The starting design was a 92-residue helical minibinder against a probable bacterial molybdenum cofactor guanylyltransferase. All structures and effects on binding described here were computed, not measured.

Target sequence: MKDEIRPPDVTGIILAGGRSSRFGSNKALADFGGVTLIERVLETLRILFEKNIIITNSPDEYRFLGLPLHEDIIKGLGPLGGIYSALSAMTTPWGFVTACDMPFLKPDLILRMVSLRPDFDAVVPRRDWKIEPLHSLYSSVCLEPVKKMIFSGSYQIIKLFESVKVRFMEAGEIEPFDPDFRSFININRSMEMPSFSEQVEHTRKKSPGALTPAKAGVQT

Starting binder sequence: SKPELLRLSREFNLEFAQELLEENKDNPKARKLLEEIIDFLKKMEGNFEENADKAVELFEEKKGEDFPEGVMRLIAFIYQMYGEEEEWKAQQ

Modelled complex:
């Protein structure tokens, strides 16, 4: 019965990036209503997909989840590095990529996004001028453009959408499945609760290719 | 697994070096270094200790030289690969 709803050609992918805690706790493992935050996200992905993987540079922290764990092939590149590693590791032609701190995912919305794939390389929610790259479907076709971005030192994942065929799913298409847009809440960012105007201004001020200084030593 | 991670990182860096070689064909110092990097990456084996020694040898004489930004990024990615290899050995 559920097999007809679970698309076999999509891998669920959780980006659990960032440093294992040097100071403070790993927020993906923070309690969220009796389970960890990442377990809440995974709960939804397991309904949708037979294959699910986690991209993390702290694999020991996530072994308890019993999923395939993959490290970034090239570290220190933020979410784009995680996308590259995900596209490289997945064995399906598509991946649904989400952050580890988005606990309010809507299965029906994600299935609708899956249905929008024909003739596109990615399916990406867009609300006015805000794009949601970490609640998106990426085809394996995106692997080479992502690699080329890394070669050029361009690490803003939003720039990928200029080089591939994107099906933007607009707010009016999202509302029937998620009227309050809860799918896109990052629980840790919600503590700061920026307005749409602030989110746009913040995005415009970010430098491209910001790398974590951890082990990489990469400077741009 | 660490061996597969190292293989994938090597493949990425090899393709990056080949792209940079085309972009820097008019820069003799960069071209020579990139050809040496490509040769190193192609000859890498599963012997992590030998690879570490070769990486150090390859870049020690180039330390402090002025190279285009892309070449410096490639060097940093290769040092990252070497660091992963050393970290993996330490965990054995």
């Amino acid at each position: 019965m559920k097999d007809e709803i679970r698309p076999p050609d999509v891998t669920g992918i959780i980006l659990a990036g960032g440093r294992s805690s040097r100071f403070g706790s790993n927020k993906a493992l923070a309690d969220f209503g009796g389970v960890t935050l990442i377990e809440r996200v995974l709960e939804t992905l397991r309904i949708l997909f037979e294959k699910n993987i986690i991209i993390t540079n702290s694999p020991d922290e996530y072994r308890f989840l019993g999923l395939p764990l993959h490290e970034d092939i090239i570290k220190g590149l933020g979410p784009l590095g995680g996308i590259y590693s995900a596209l490289s590791a997945m064995t399906t032609p598509w991946g649904f990529v989400t952050a580890c701190d988005m606990p309010f995912l809507k299965p029906d919305l994600i299935l609708r996004m899956v249905s929008l794939r024909p003739d596109f390389d990615a399916v990406v929610p867009r609300r006015d001028w805000k794009i949601e790259p970490l609640h998106s479907l990426y085809s394996s076709v995106c692997l080479e453009p992502v690699k080329k971005m890394i070669f050029s030192g361009s690490y803003q994942i939003i720039k990928l959408f200029e080089s591939v065929k994107v099906r933007f799913m607009e707010a009016g298409e999202i509302e029937p499945f998620d009227p309050d847009f809860r799918s896109f809440i990052n629980i840790n960012r919600s503590m700061e609760m920026p307005s749409f105007s602030e989110q746009v201004e913040h995005t415009r001020k970010k430098s491209p290719g910001a790398l974590t200084p951890a082990k990489a030593g990469v400077q741009t | 697994s660490k061996p597969e991670l190292l293989r994938l990182s090597r493949e990425f860096n090899l393709e990056f070096a080949q792209e940079l070689l085309e972009e820097n064909k008019d820069n003799p110092k960069a071209r020579k270094l990139l050809e040496e990097i490509i040769d190193f990456l192609k000859k890498m084996e599963g012997n992590f200790e030998e690879n570490a020694d070769k990486a150090v040898e390859l870049f020690e004489e180039k330390k402090g030289e002025d190279f285009p930004e892309g070449v410096m990024r490639l060097i940093a990615f290769i040092y990252q690969m070497y660091g992963e290899e050393e970290e993996w050995k330490a965990q054995q």

The binder sat on the target through helices 1 and 4. Along helix 1, Lys2 formed a salt bridge with target Glu71, Leu5 and Leu8 lay against target Ile73, and Ser9 hydrogen-bonded to that isoleucine's backbone. Binder Phe12 nestled among target Ile74, Tyr84, Lys147, Ile150 and Phe151. Binder Glu15, Phe16 and Glu19 gathered around target Phe151, with the glutamates pairing with target Lys147 and Lys148, respectively.

From helix 4, Arg73 hydrogen-bonded to the backbone of target Phe151, and Phe77 rested on target Ile74, Leu77 and Ile150. Binder Gln80 and Glu84 met target Lys75.

## Mutant 1: F12I

F12I, computed against the starting design, was strongly negative for predicted binding. The ring had touched five target residues, bridging a loop and neighboring helices, and with isoleucine the binder could not be placed confidently. A shorter, branched side chain probably could not span that space, even though it was hydrophobic. The starting design remained the current lead.

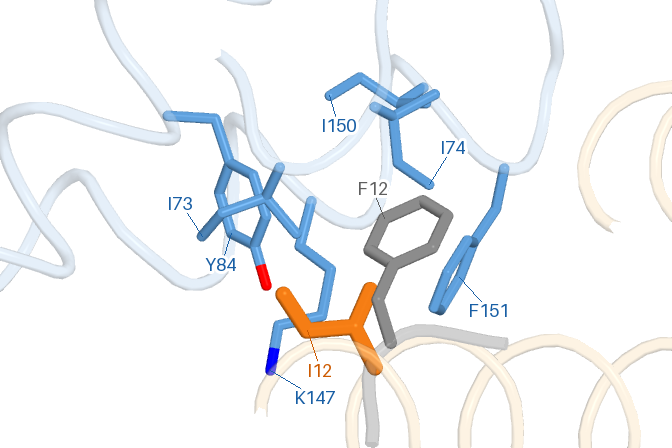
F12I overlaid on the earlier pose, with the old side chain gray, the new one orange and target residues, including Ile74, Tyr84 and Phe151, blue. Here and below, any dashes link polar atoms that lie close in one sampled model; only those that persist from model to model count as bonds in the text.

## Mutant 2: K2G, F12Y, R73M, E87D

Together, K2G, F12Y, R73M and E87D left a much weaker predicted binder, which was dropped. No reliable pose emerged. The swaps removed the charge paired with target Glu71, added a hydroxyl to the Phe12 ring and replaced the arginine bonded to target Phe151. Binder Glu87 had only grazed target Lys215. Any of the first three changes was a plausible cause, but their effects could not be separated.

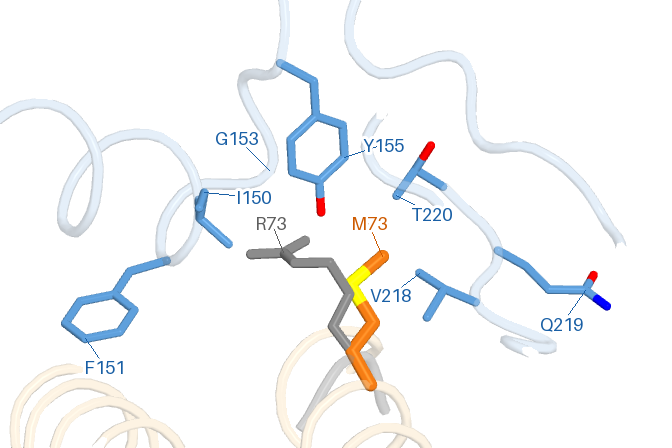
R73M overlaid on the earlier pose, near target Phe151, Gly153 and Tyr155.

## Mutant 3: F16D

Had F16D gone ahead, it would have displaced a far better predicted binder, so the current lead stayed. Phe16 on helix 1 had leaned against target Phe151, and the aspartate mutant had no dependable placement. Trading a ring for a small charged group likely removed nonpolar packing and brought a group that prefers water up against an aromatic surface.

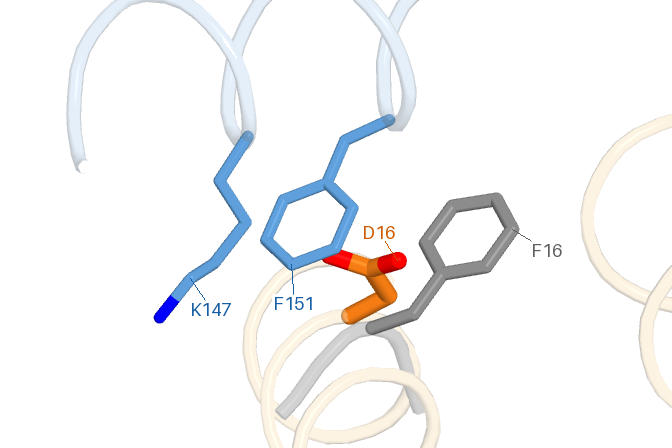
F16D overlaid on the earlier pose, beside target Lys147 and Phe151.

## Mutant 4: F16Y

The binder was altered by F16Y, and its modelled grip loosened sharply. Tyrosine kept the ring that had met target Phe151, yet the complex again became uncertain. The extra hydroxyl may have lacked room or a hydrogen-bond partner. Together with F16D, this suggested a position intolerant of polar groups, and Phe16 was retained.

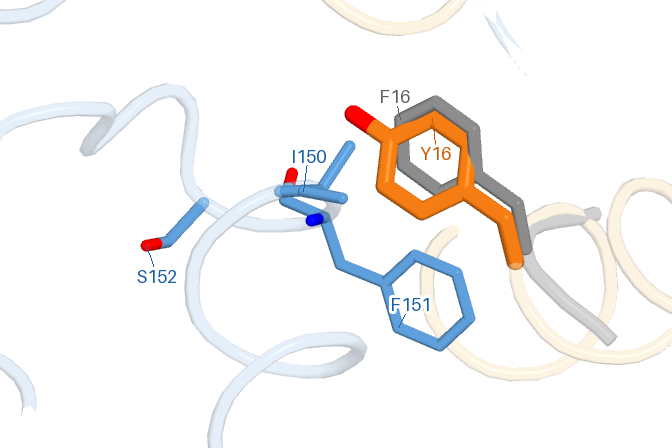
F16Y overlaid on the earlier pose, beside target Ile150, Phe151 and Ser152.

## Mutant 5: N13L

N13L was annotated as affinity-enhancing in the prediction. Asn13 on helix 1 had only brushed target Ile74, whereas leucine packed against it. Binder Arg73 also gained a contact with target Ser152. A nonpolar side chain probably suited the neighboring isoleucine better than an amide did, extending the hydrophobic patch beside binder Phe12. This mutant became the current lead.

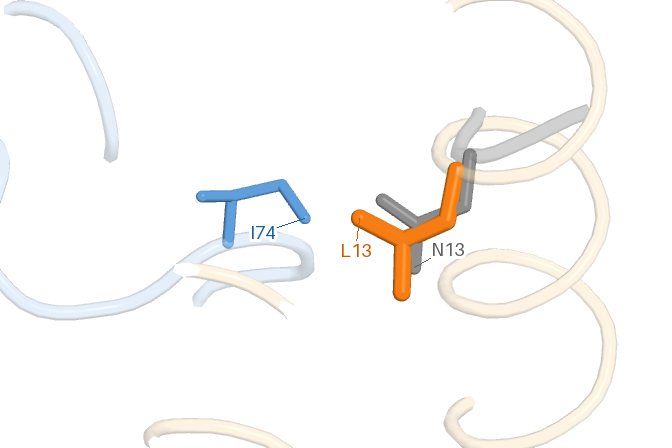
N13L beside target Ile74.

## Mutant 6: E84Q

The model suggested that E84Q had little effect on recognition of the target. Although Glu84 on helix 4 had paired with target Lys75 at the start, it had no lasting contact in the current lead, and glutamine made none either. The contacts of binder Leu13 with target Ile74 and binder Arg73 with target Ser152 disappeared without a clear cost, casting some doubt on their part in the previous gain. The swap was not kept.

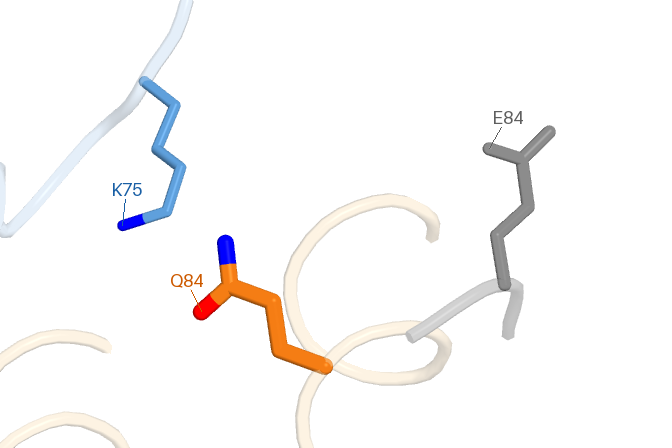
E84Q near target Lys75, with the old binder overlaid on the new pose.

## Mutant 7: L8M, S9V, F12V, Q80D

Computed against the current lead, the set of L8M, S9V, F12V and Q80D was strongly negative for binding and was discarded. It gave no trustworthy pose. Binder Leu8 and Ser9 had held target Ile73, while binder Gln80 by now only skimmed target Lys75 and Gly217. Shrinking binder Phe12 to valine was a likely contributor, given the result with isoleucine, although the other swaps could have shared the blame.

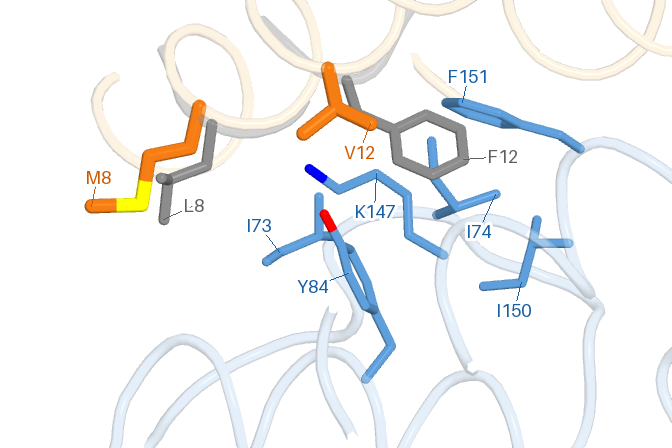
F12V and L8M overlaid on the earlier pose, near target Ile73, Ile74, Tyr84 and Phe151.

## Mutant 8: R73S

R73S left the design a weaker predicted binder. From helix 4, arginine had hydrogen-bonded to the backbone of target Phe151 and lain against target Ser152, Gly153 and Val218. Serine made only a glancing contact with target Tyr155, and the binder shifted. It was presumably too short to reach the backbone where that target helix ends. Arg73 stayed.

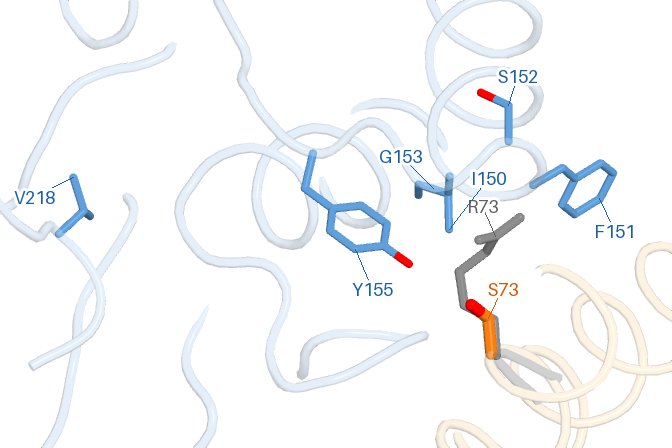
R73S with target Phe151, Ser152, Gly153, Tyr155 and Val218.

## Mutant 9: L8K

With L8K in place, the current lead was roughly matched as a predicted binder. Lysine on helix 1 rested against target Ile73 as leucine had. Its hydrocarbon stem could plausibly supply that packing while its charged tip stayed in water. The current lead was unchanged.

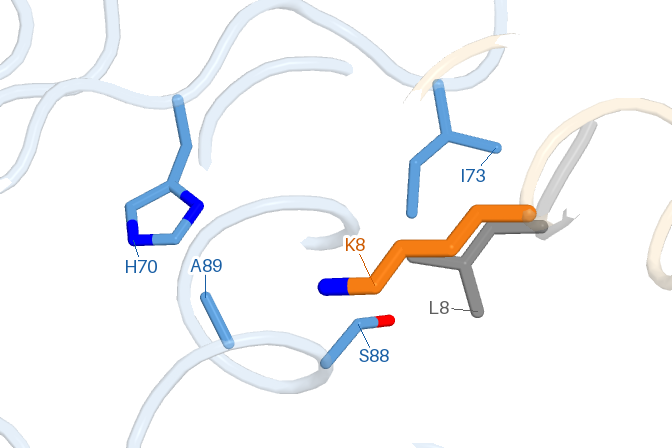
L8K with target His70, Ile73, Ser88 and Ala89.

## Mutant 10: L8K, E35K, E84Q, E85F

The binder was altered by L8K, E35K, E84Q and E85F, and its predicted grip tightened. Binder Lys8 kept the contact with target Ile73, and binder Gln84 now lay against target Lys75, although binder Phe77 lost touch with target Ile150. Position 35 on helix 2 and position 85 on helix 4 had no persistent target contact before or after.

L8K and E84Q had each been neutral alone, so the gain may have come from the other two swaps or from the combination. The set also made the binder considerably less negative, but the contacts did not establish a cause. All four swaps were carried forward alongside N13L.

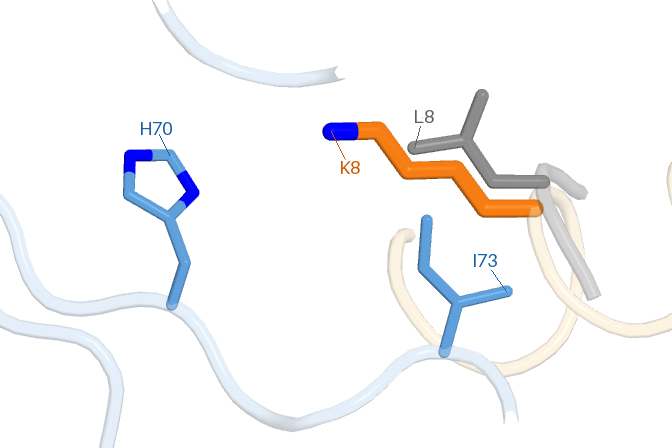
L8K beside target His70 and Ile73.

## Mutant 11: S9A

The computed annotation for S9A was affinity-neutral. Alanine on helix 1 gave up the hydrogen bond to the backbone of target Ile73 and scarcely reached that residue, while binder Phe77 regained target Ile150. Either the bond was worth little, as can happen when water competes for it, or the recovered packing offset its loss. The current lead kept Ser9.

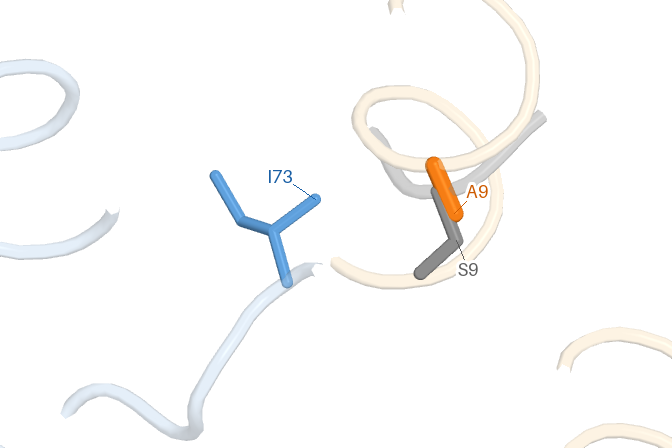
S9A beside target Ile73.

## Mutant 12: F59L

The model suggested that F59L enhanced recognition of the target. Neither side chain at this helix 3 position made sustained contact with the target, but binder Phe77 recovered its packing against target Ile150. The smaller residue may have let the binder's helices settle differently. The same contact had returned with S9A without a net gain, however, so the explanation remained uncertain. F59L joined the current lead.

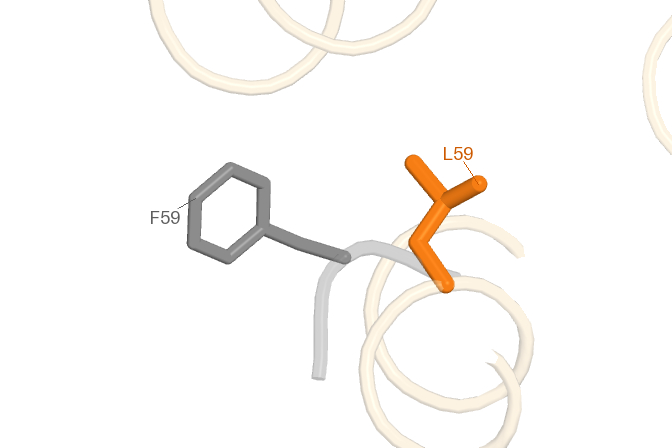
F59L with the old binder overlaid on the new pose and no target residue near enough to draw.

## Mutant 13: E4N, K8Y, F12L, R73W

E4N, K8Y, F12L and R73W, computed together against the current lead, were strongly negative for binding and were set aside. The mutant had no convincing placement. Binder Glu4 had made no regular contact, and binder Lys8 had touched target Ile73. Losing the binder's Phe12 ring and its Arg73 bond to target Phe151 seemed the likelier causes, since single swaps at both positions had hurt, but neither new side chain was tested alone.

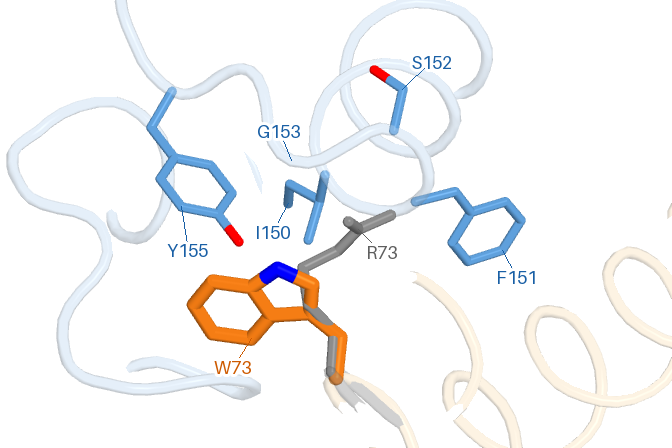
R73W overlaid on the earlier pose, near target Phe151, Ser152 and Gly153.

## Mutant 14: E19H

E19H left an about equally good predicted binder. Histidine on helix 1 stayed against target Phe151 but lost the salt bridge to target Lys148. Binder Arg73 gained a hydrogen bond to the backbone of target Ile150, while binder Glu15 and Phe77 lost their packing with target Phe151 and Ile150, respectively. The salt bridge appeared dispensable, or was compensated. The swap was not adopted.

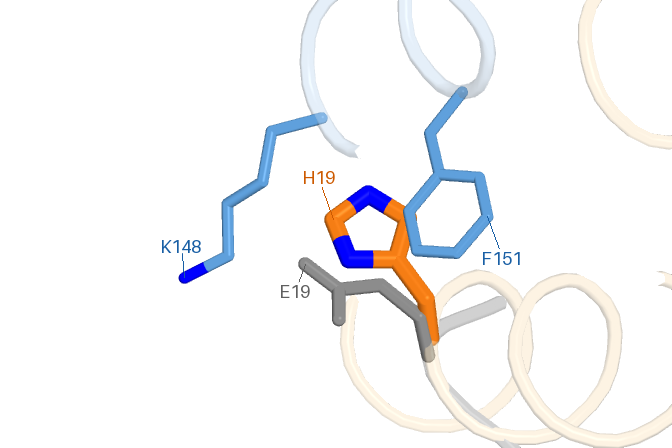
E19H beside target Lys148 and Phe151.

## Mutant 15: E19W

Had E19W gone ahead, it would only have matched the current lead in predicted binding, so Glu19 stayed. Tryptophan exchanged the salt bridge for packing across target Lys148, Phe151 and Ser152. Binder Arg73 again bonded to the backbone of target Ile150, but binder Glu15, Arg73 and Phe77 lost their respective contacts with target Phe151, Ser152 and Ile150. The large ring seemed to redistribute contacts without adding overall benefit.

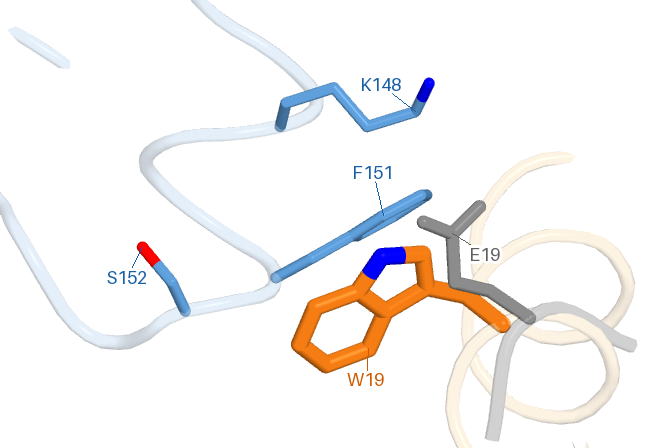
E19W beside target Lys148, Phe151 and Ser152.

## Mutant 16: K8H

The binder was altered by K8H, and its modelled grip stayed about as it was. Histidine lay against target Ile73, like lysine and leucine before it. This helix 1 position apparently accepted quite different chemistries that could each cover the isoleucine. Lys8 was retained.

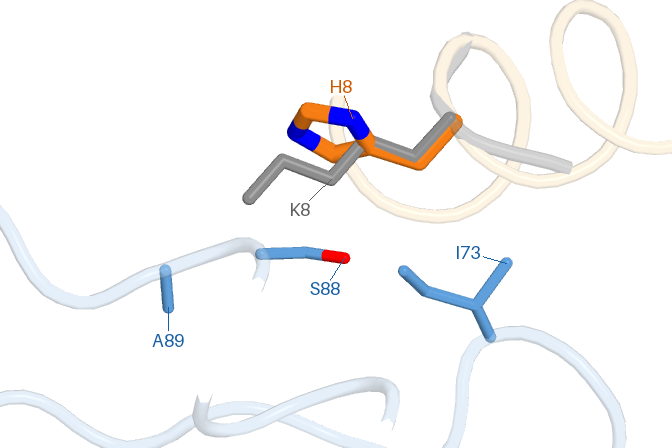
K8H with target Ile73, Ser88 and Ala89.

## Mutant 17: E15T, F16I, R73G, F77Y

The combination of E15T, F16I, R73G and F77Y was annotated as strongly affinity-reducing in the prediction and was not kept. Its bound position could not be modelled with confidence. Binder Glu15, Phe16 and Arg73 had all engaged target Phe151, and Glu15 had also paired with target Lys147. F77Y added a hydroxyl to a ring that had faced the nonpolar target residues Ile74, Leu77 and Ile150. Disruption around target Phe151 was a plausible cause, though no single swap could be blamed.

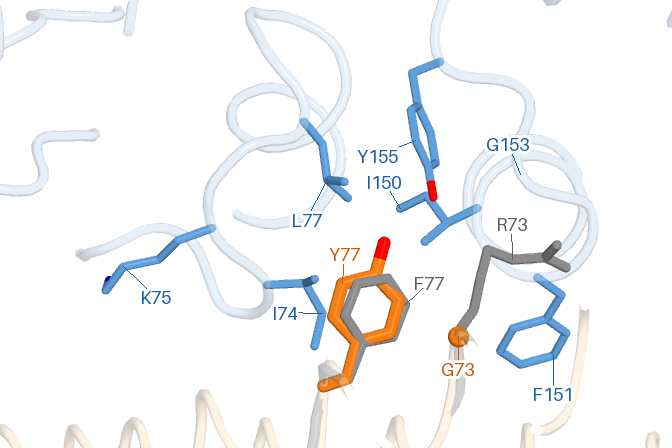
F77Y and R73G overlaid on the earlier pose, near target Ile74, Leu77, Ile150 and Phe151.

## Final design

The best design was mutant 12, carrying L8K, N13L, E35K, F59L, E84Q and E85F. Its predicted binding was far better than that of the starting design, and its interface was modelled with confidence.

Final binder sequence: SKPELLRKSREFLLEFAQELLEENKDNPKARKLLKEIIDFLKKMEGNFEENADKAVELLEEKKGEDFPEGVMRLIAFIYQMYGQFEEWKAQQ

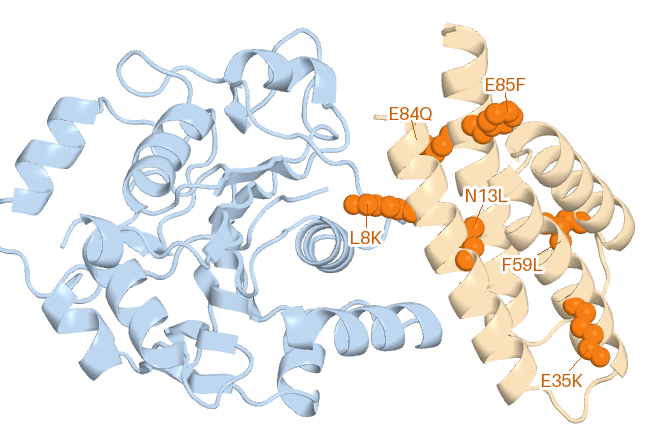
The whole final complex, with the target pale blue, the binder pale orange and side chains that differ from the start as orange spheres.

## What the target wants

The predictions favored a binder that covered the hydrophobic surface around target Ile74, Ile150 and Phe151. Single swaps supported phenylalanine at binder positions 12 and 16, and a long hydrogen-bond donor, arginine, at 73 to reach the backbone of target Phe151. Binder Phe77 completed the nonpolar face, and binder Gln80 and Gln84 met target Lys75, although positions 77 and 80 were never changed alone.

Leucine was favored at binder positions 13 and 59, though neither held a steady target contact in the final model. Binder Lys35 and Phe85 were supported only as part of a group. Binder positions 8, 9 and 19 tolerated the single swaps tried, even at the cost of a hydrogen bond or salt bridge.

The predictions argued against replacing the binder's ring at 12 with a smaller aliphatic side chain, adding charge or even a hydroxyl at 16, and shortening the arginine at 73.